An isoleucine on a helix of the bacterial putative pre-16S rRNA nuclease offers a binder an oily knob in otherwise highly charged surroundings. The starting nanobody approaches it with all three of its binding loops, CDR1, CDR2 and CDR3.

The target sequence is: MKTYLGIDYGKSKIGLAKGTDETRVATPMRILENNEKAIKLLDEIVDINEIDEIVVGYPLSLSGEVGPQAREVDAFIEEVAQAIDKPVNKQDERFSSRSAVSKGDDDASAAALILQTYLERISNN

The starting nanobody is: QLQLVESGGGLVQAGGSMRLSCAASRNFNPSFVGWHRQAPGKQRELVAKILLGEPTYADSVKGRFTISRDNTKNTVYLQMNSLKVEDTAVYYCAALDEETVERYWGQGTQVTVSS

This is the structural model for those sequences.
């Protein structure tokens, strides 16, 4: 059994969700402020929650092109990879249930939808 | 500076019980407290935690160990029942202060379970 952390990256807030490949159910976990302590706190959360792999939502344009938001996520992924010794996977947000997420402050629910899509995808392999 | 001090360890026969205590040197309210253990030649492992008020346990100790917290005494407990020889380890208390993002560790208390 592997435990996964789903991440919805934003400039001001970072949404987190947790799930396993055994249950294949992703649940919202919490929201962090995206400040200078965010990566260190994320490392603590990964350790405390016994996370094996990280999944980050990847916001391609509808045409599939890498835009400014996707480049910000790439920079975030690079910081995570250098600071946290866990695999980091991208989840294409165009084909997830993310489109059904209402606007507002529910970034943890968005992270859960990202992770849910990923868990369903890897279960079909 | 905050210190965590474990006590209650020692020698116990298999099938016995033991209660560990972890006292904080001052009043604080961490979002995470936990007990870890490290057996000789093995990696440190989490055995029990309270995270945002919710206790959880490693599979190896479920039904035998109980973590609890007394905020009036700034103390976390680990009640260990039905002890097995494989429970022999140094037990460490840990807590996370999210304001500073600092994890504090105790110095450890030895638990030895004889057959």
């Amino acid at each position: 059994m592997k435990t996964y952390l789903g991440i919805d990256y934003g400039k001001s807030k970072i949404g987190l969700a947790k799930g396993t490949d055994e249950t294949r159910v992703a649940t919202p976990m919490r929201i962090l402020e995206n400040n200078e302590k965010a990566i260190k706190l994320l490392d603590e959360i990964v350790d405390i929650n016994e996370i094996d792999e990280i999944v980050v939502g990847y916001p391609l344009s509808l045409s599939g092109e890498v835009g400014p938001q996707a480049r910000e996520v790439d920079a975030f992924i690079e910081e995570v990879a250098q600071a946290i010794d866990k695999p980091v996977n991208k989840q294409d947000e165009r084909f997830s249930s993310r489109s059904a997420v209402s606007k507002g402050d529910d970034d943890a629910s968005a992270a859960a939808l990202i992770l849910q899509t990923y868990l369903e995808r890897i279960s079909n392999n | 500076q905050l210190q965590l001090v474990e006590s209650g360890g020692g020698l116990v026969q298999a099938g016995g019980s033991m209660r560990l205590s972890c006292a904080a040197s001052r009043n604080f309210n961490p979002s995470f407290v936990g007990w870890h253990r490290q057996a000789p030649g093995k990696q440190r492992e989490l055995v029990a935690k309270i995270l945002l008020g919710e206790p959880t346990y490693a599979d190896s100790v479920k039904g035998r160990f109980t973590i609890s917290r007394d905020n009036t005494k700034n103390t976390v407990y680990l009640q260990m029942n039905s002890l097995k020889v494989e429970d022999t380890a140094v037990y460490y208390c840990a807590a996370l202060d999210e304001e500073t993002v600092e994890r504090y560790w105790g110095q450890g208390t030895q638990v030895t379970v004889s057959s």

Every structure and ranking here is a computer's prediction, and none is a laboratory measurement. Residues are numbered sequentially along each chain, not by an antibody scheme.

That isoleucine is the target's Ile48, and the nanobody's Phe32, Leu51 and Leu96 rest against it. CDR3 also lies along the target's Lys37, Lys40, Leu41 and Glu44, mixing nonpolar contact with salt bridges. Each variant puts mutations into the best nanobody so far, called the incumbent.

What happens with isoleucine in place of Phe28 and methionine in place of Val33? The variant ranks lower than the starting design. Neither CDR1 residue has a steady contact to lose, yet the variant cannot be placed confidently on the target. The contacts offer no explanation, though these side chains may support the loop's shape.

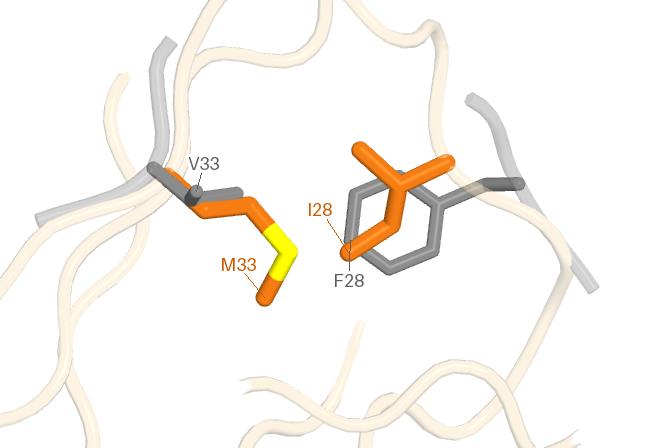
Isoleucine in place of Phe28 and methionine in place of Val33 on the incumbent's pose, with old side chains gray, new ones orange and no target residue (blue in other views) near enough to draw. The close-ups each come from a single predicted structure, whose polar contacts are dashed; the text goes by what most predictions agree on, which may be fewer bonds.

How about glutamate in place of Lys49 and methionine in place of Leu96? This one ranks far lower, and its position is uncertain. In the incumbent, CDR2's Lys49 donates a hydrogen bond to the backbone of target Ile48, while CDR3's Leu96 leans on target Glu44 and Ile48. Glutamate cannot donate that bond and methionine is more flexible than leucine, so either could be responsible.

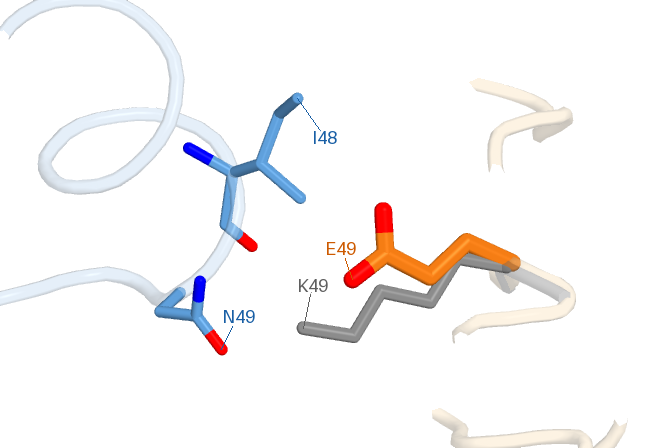
Glutamate in place of Lys49, overlaid on the incumbent's pose beside target Ile48 and Asn49.

What do tyrosine in place of Phe32 and isoleucine in place of Val101 do? Together they rank far lower, with no dependable pose. CDR1's Phe32 touches target Ile48, and CDR3's Val101 nestles among target Lys37, Lys40 and Leu41, making a backbone hydrogen bond to Lys40. The additions amount to a hydroxyl and one carbon, suggesting that at least one site has little tolerance.

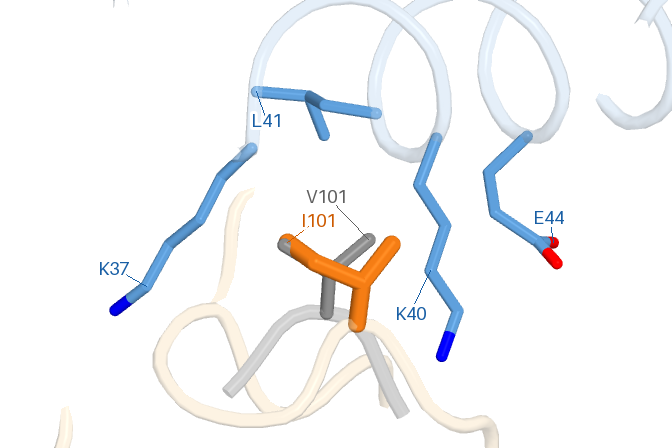
Isoleucine in place of Val101, with target Lys37, Lys40, Leu41 and Glu44.

How does CDR3 take glutamate in place of Val101 and lysine in place of Arg103? The ranking is far lower, and no clear pose emerges. Glutamate brings charge to a spot where valine meets target Leu41. Lysine keeps its positive charge but lacks the broad tip with which Arg103 forms salt bridges to target Glu44 and Asp47. Both are plausible costs.

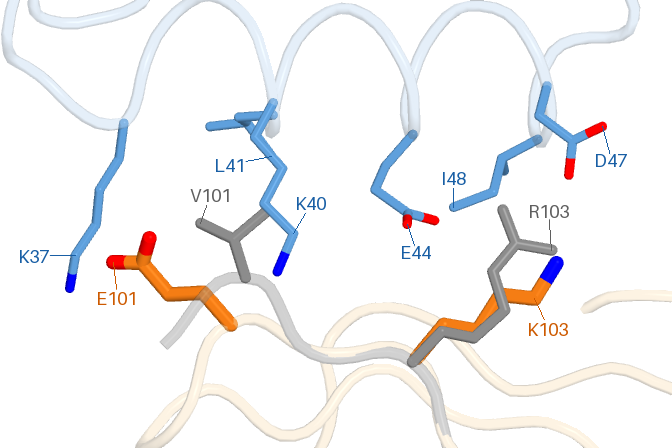
Glutamate in place of Val101 and lysine in place of Arg103, overlaid near target Lys40, Leu41, Glu44 and Asp47.

What comes of alanine in place of Ser31 and leucine in place of Val33? The pair ranks far lower. Neither original CDR1 residue touches the target consistently, and the variant's placement is unreliable, so any effect is probably indirect.

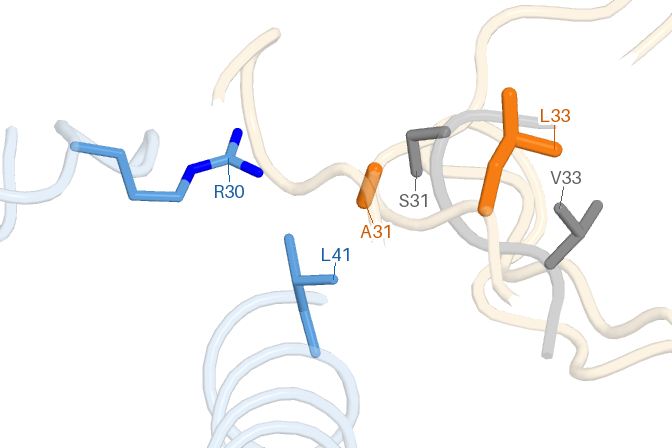
Alanine in place of Ser31 and leucine in place of Val33, with target Arg30 and Leu41.

What if leucine in place of Val33 comes with phenylalanine in place of Leu52? The variant ranks about level, and the starting design remains the incumbent. Position 33 still has no steady contact. In CDR2, however, the new ring reaches target Arg30, where Leu52 has no regular partner.

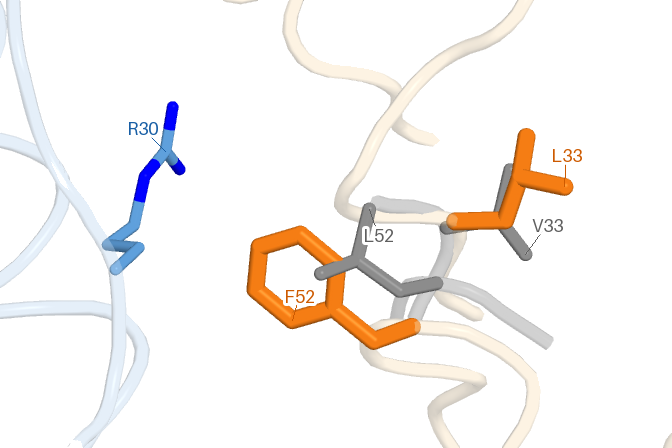
Phenylalanine in place of Leu52 and leucine in place of Val33, with target Arg30.

And alanine in place of Ser31 with phenylalanine in place of Leu52? This combination ranks higher and becomes the incumbent. Phe52 now lies against target Met29, Arg30 and Ile45, and the nanobody's Lys49 gains contact with target Ile48. Ala31 makes no lasting contact. Taken together, the overlapping pairs suggest that the larger ring helps and Leu33 hurts, although neither is tested alone.

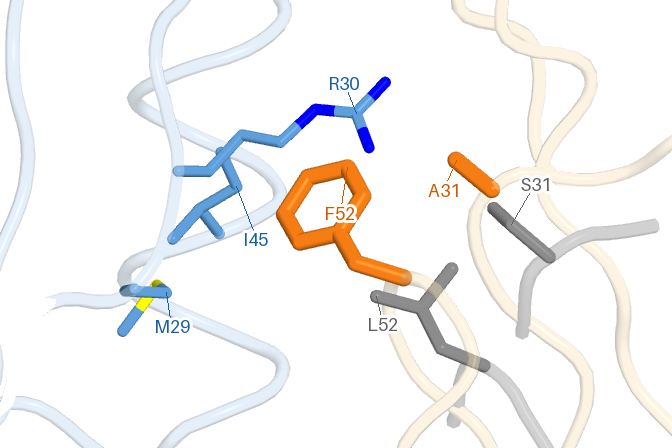
Phenylalanine in place of Leu52 and alanine in place of Ser31, with target Met29, Arg30 and Ile45.

Where do alanine in place of Pro30 and aspartate in place of Glu99 lead? To a higher rank, so both mutations carry forward. CDR1's position 30 has no steady contact before or after, and CDR3's Asp99 keeps the backbone hydrogen bond to target Lys37. The nanobody's Lys49 actually loses its bond to the backbone of target Ile48, so the contacts leave this gain unexplained.

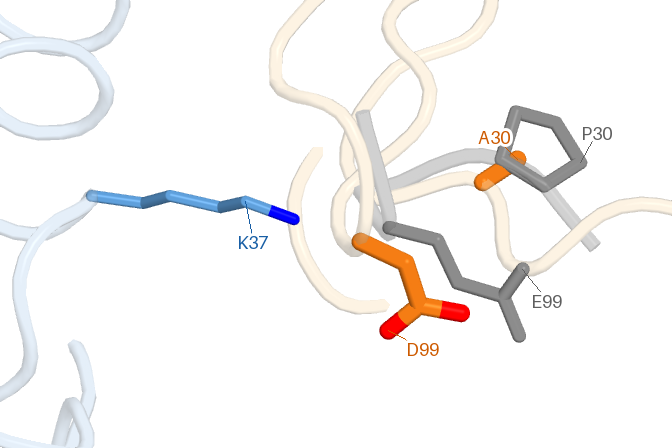
Aspartate in place of Glu99 and alanine in place of Pro30, with target Lys37.

What is the effect of glycine in place of Leu51 and valine in place of Leu96? The variant ranks far lower and finds no convincing position. In the incumbent, Leu51 covers target Ile48 and Leu96 rests on target Glu44. Removing one side chain and shortening the other may leave gaps against the helix.

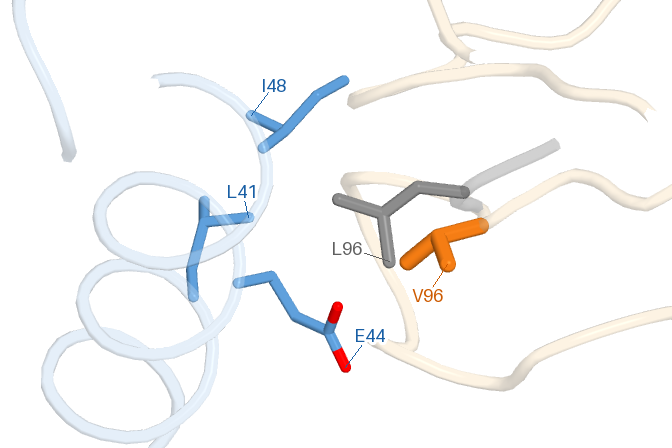
Valine in place of Leu96, with target Leu41, Glu44 and Ile48.

How do glutamate in place of Thr100 and tyrosine in place of Arg103 fare? They rank far lower. Thr100 only grazes target Lys37 and Lys40, whereas Glu100 forms a salt bridge with Lys37. Tyr103 preserves the contact that arginine now makes with target Ile48, but gives up the bridges to Glu44 and Asp47. That loss probably outweighs the new charge pair.

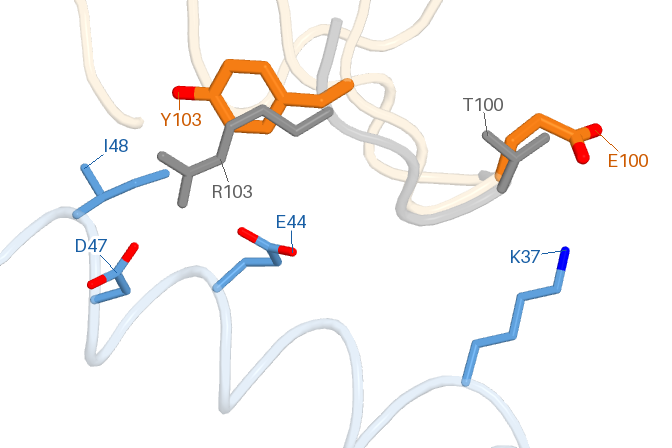
Tyrosine in place of Arg103 and glutamate in place of Thr100, with target Lys37, Glu44, Asp47 and Ile48.

What about phenylalanine in place of Val101 and aspartate in place of Glu102? The result ranks far lower, its pose unresolved. Glu102, which pairs with target Lys40 at the start, only brushes it in the incumbent. Val101 fits closely against target Lys37, Lys40 and Leu41, so crowding by the ring is a reasonable guess.

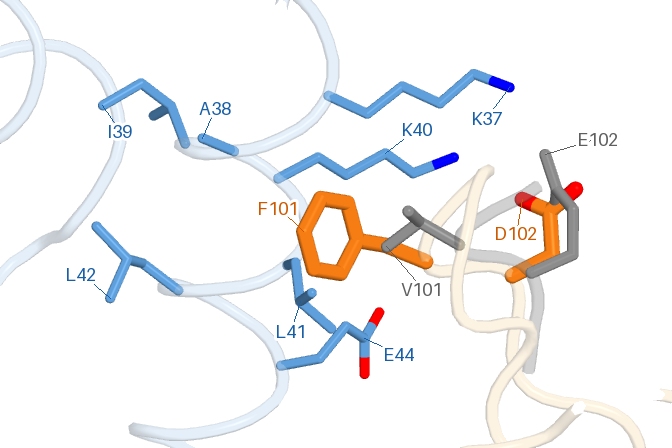
Phenylalanine in place of Val101 and aspartate in place of Glu102, overlaid near target Lys37, Lys40, Leu41 and Glu44.

What follows from histidine in place of Phe52 and tyrosine in place of Val101? A far lower rank, without a trustworthy pose. Histidine offers a smaller, more polar ring to target Met29, Arg30 and Ile45. Tyrosine may be too bulky for valine's seat and could disturb the backbone bond to target Lys40.

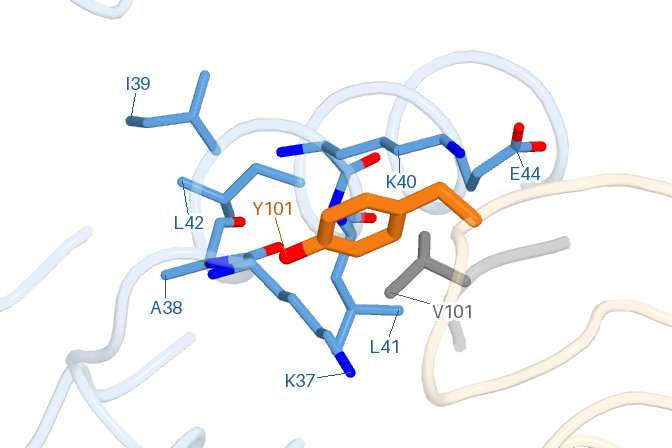
Tyrosine in place of Val101, set on the incumbent's pose near target Lys37, Lys40, Leu41 and Glu44.

How does tyrosine in place of Val101 do alongside threonine in place of Lys49? It too ranks far lower and cannot be reliably positioned. The incumbent's Lys49 hydrogen-bonds to target Asn49 while sitting near the like-charged target Lys18. Threonine would remove that repulsion but may be too short for the bond. Tyr101, shared with the previous variant, remains a suspect.

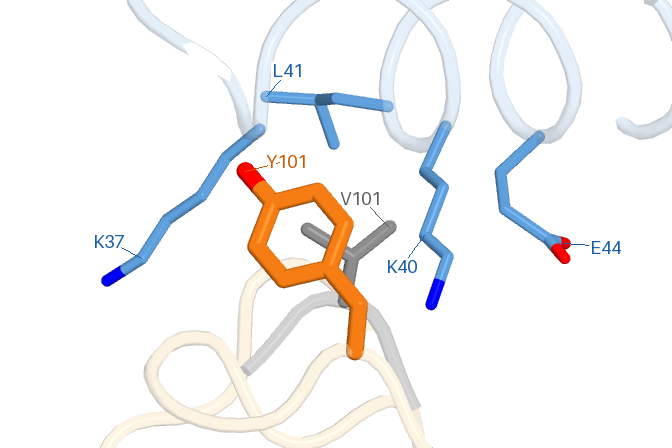
Tyrosine in place of Val101, with target Lys37, Lys40, Leu41 and Glu44.

What happens with tryptophan in place of Phe52 and serine in place of Thr56? The variant ranks higher and takes over as incumbent. Trp52 keeps the contacts with target Met29, Arg30 and Ile45 and extends to Leu16 and Leu32 on the target's strands, although the nanobody's Leu51 slips off target Ile48. Position 56, also in CDR2, has no steady contact either way. Wider coverage of a largely nonpolar patch is the likely explanation, but a contribution from serine cannot be excluded.

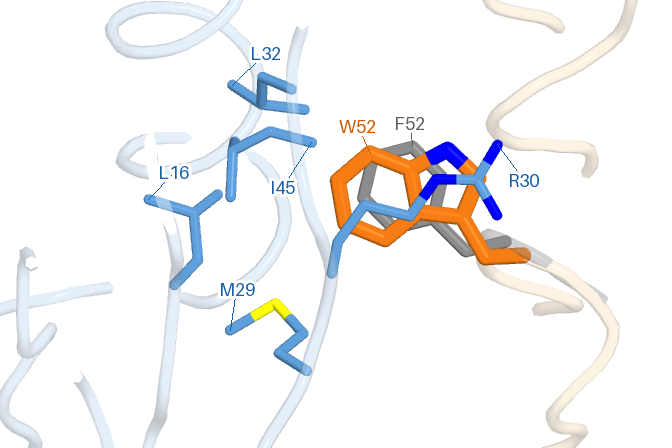
Tryptophan in place of Phe52, with target Leu16, Met29, Arg30, Leu32 and Ile45.

Where does a variant with glutamate in place of Trp52 and valine in place of Glu98 rank? Far lower than the incumbent. Glu52 touches target Met29 and forms a salt bridge with Arg30, but abandons Leu16, Leu32 and Ile45. CDR3 meanwhile loses its own bridge from Glu98 to target Arg30, as valine merely skims Arg30 and Leu41. The nanobody's Leu51 returns to target Ile48, but neither this nor the relocated bridge appears to repay the losses.

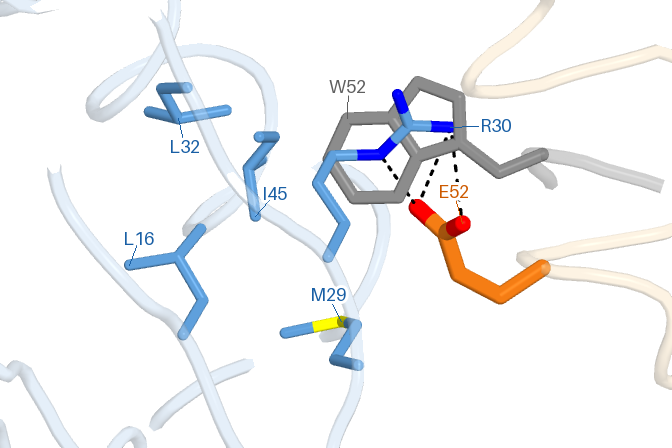
Glutamate in place of Trp52, with target Leu16, Met29, Arg30, Leu32 and Ile45.

How about arginine in place of Trp52 and tryptophan in place of Glu102? This pair ranks far lower, with its placement in doubt. Arginine would bring positive charge into the nonpolar patch, right beside target Arg30. Glu102 has no steady contact by now, though a bulky replacement might distort CDR3.

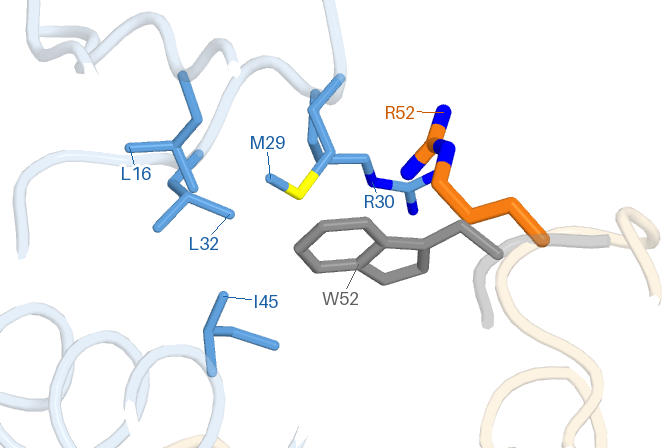
Arginine in place of Trp52, overlaid near target Leu16, Met29, Arg30, Leu32 and Ile45.

What do isoleucine in place of Phe32 and leucine in place of Arg103 bring? A much lower rank and no settled pose. Both original residues touch target Ile48. The replacements are suitably oily for that neighbor, but isoleucine lacks the flat ring, and leucine cannot pair with target Glu44 and Asp47. Hydrophobicity alone seems insufficient here.

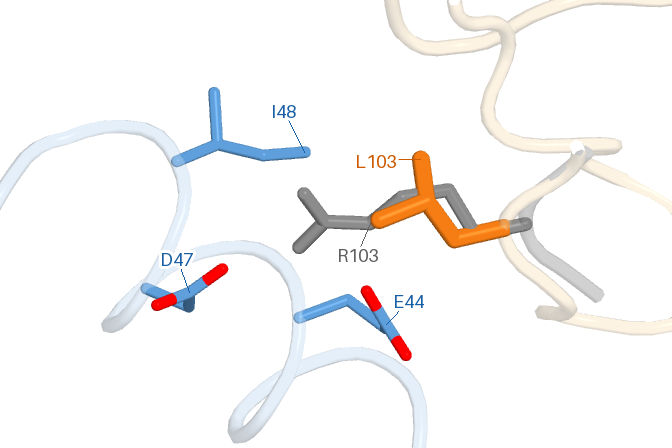
Leucine in place of Arg103, set on the incumbent's pose beside target Glu44, Asp47 and Ile48.

What if tyrosine in place of Phe32 joins glycine in place of Trp52? The variant ranks far lower, and its position is unclear. Glycine removes the entire side chain that spans the target's strands and Ile45, while tyrosine adds a polar group near target Ile48. The missing ring is an obvious candidate, but Tyr32 also appears in an earlier low-ranking variant.

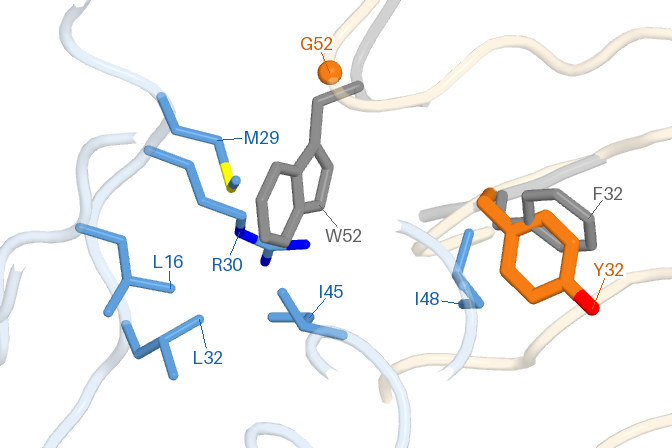
Glycine in place of Trp52 and tyrosine in place of Phe32, with target Leu16, Met29, Arg30, Leu32, Ile45 and Ile48.

How do glutamine in place of Leu96 and aspartate in place of Arg103 turn out? They rank far lower, again without a reliable pose. Glutamine puts a polar group where leucine rests on target Glu44. Aspartate reverses the charge facing target Glu44 and Asp47, presumably turning attraction into repulsion.

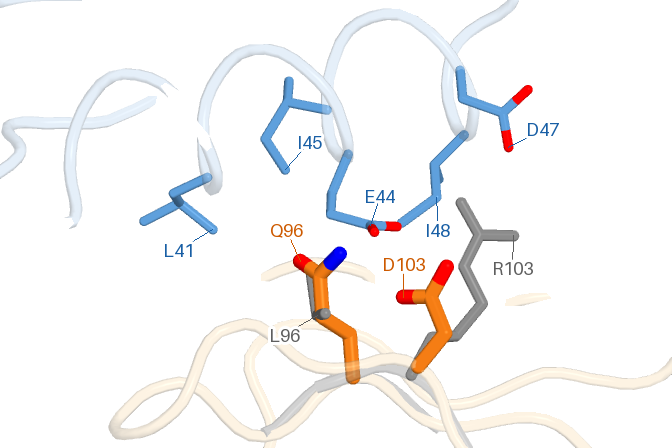
Glutamine in place of Leu96 and aspartate in place of Arg103, overlaid near target Leu41, Glu44, Ile45, Asp47 and Ile48.

The best design overall is therefore the incumbent carrying Ala30, Ala31, Trp52, Ser56 and Asp99. It ranks far higher than the start, and its interface is predicted with moderate confidence.

Its sequence is: QLQLVESGGGLVQAGGSMRLSCAASRNFNAAFVGWHRQAPGKQRELVAKILWGEPSYADSVKGRFTISRDNTKNTVYLQMNSLKVEDTAVYYCAALDEDTVERYWGQGTQVTVSS

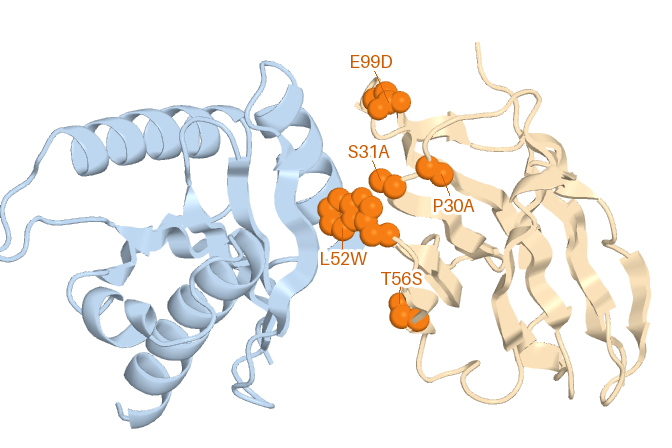
The whole final complex, with the target pale blue, the nanobody pale orange and side chains that differ from the start as orange spheres.

What the predictions favor against this target is a large aromatic side chain at nanobody position 52. Tryptophan covers the most among those tried, reaching target Leu16, Met29, Arg30, Leu32 and Ile45. Along the helix, they favor a compact valine at position 101 against target Lys37, Lys40 and Leu41, and arginine at position 103 to pair with target Glu44 and Asp47.

Around these, the favored nanobody keeps Phe32 on target Ile48, Leu96 on target Glu44, an acidic Glu98 opposite target Arg30, and Lys49 as a hydrogen-bond partner for target Asn49. Because the mutations come in pairs, each preference is an inference. Within that limit, the predictions argue against charge or a missing side chain at nanobody position 52, extra bulk or charge at 101, replacing the arginine at 103, trimming the leucines at 51 and 96 together, and enlarging Val33, even though it has no steady contact with the target.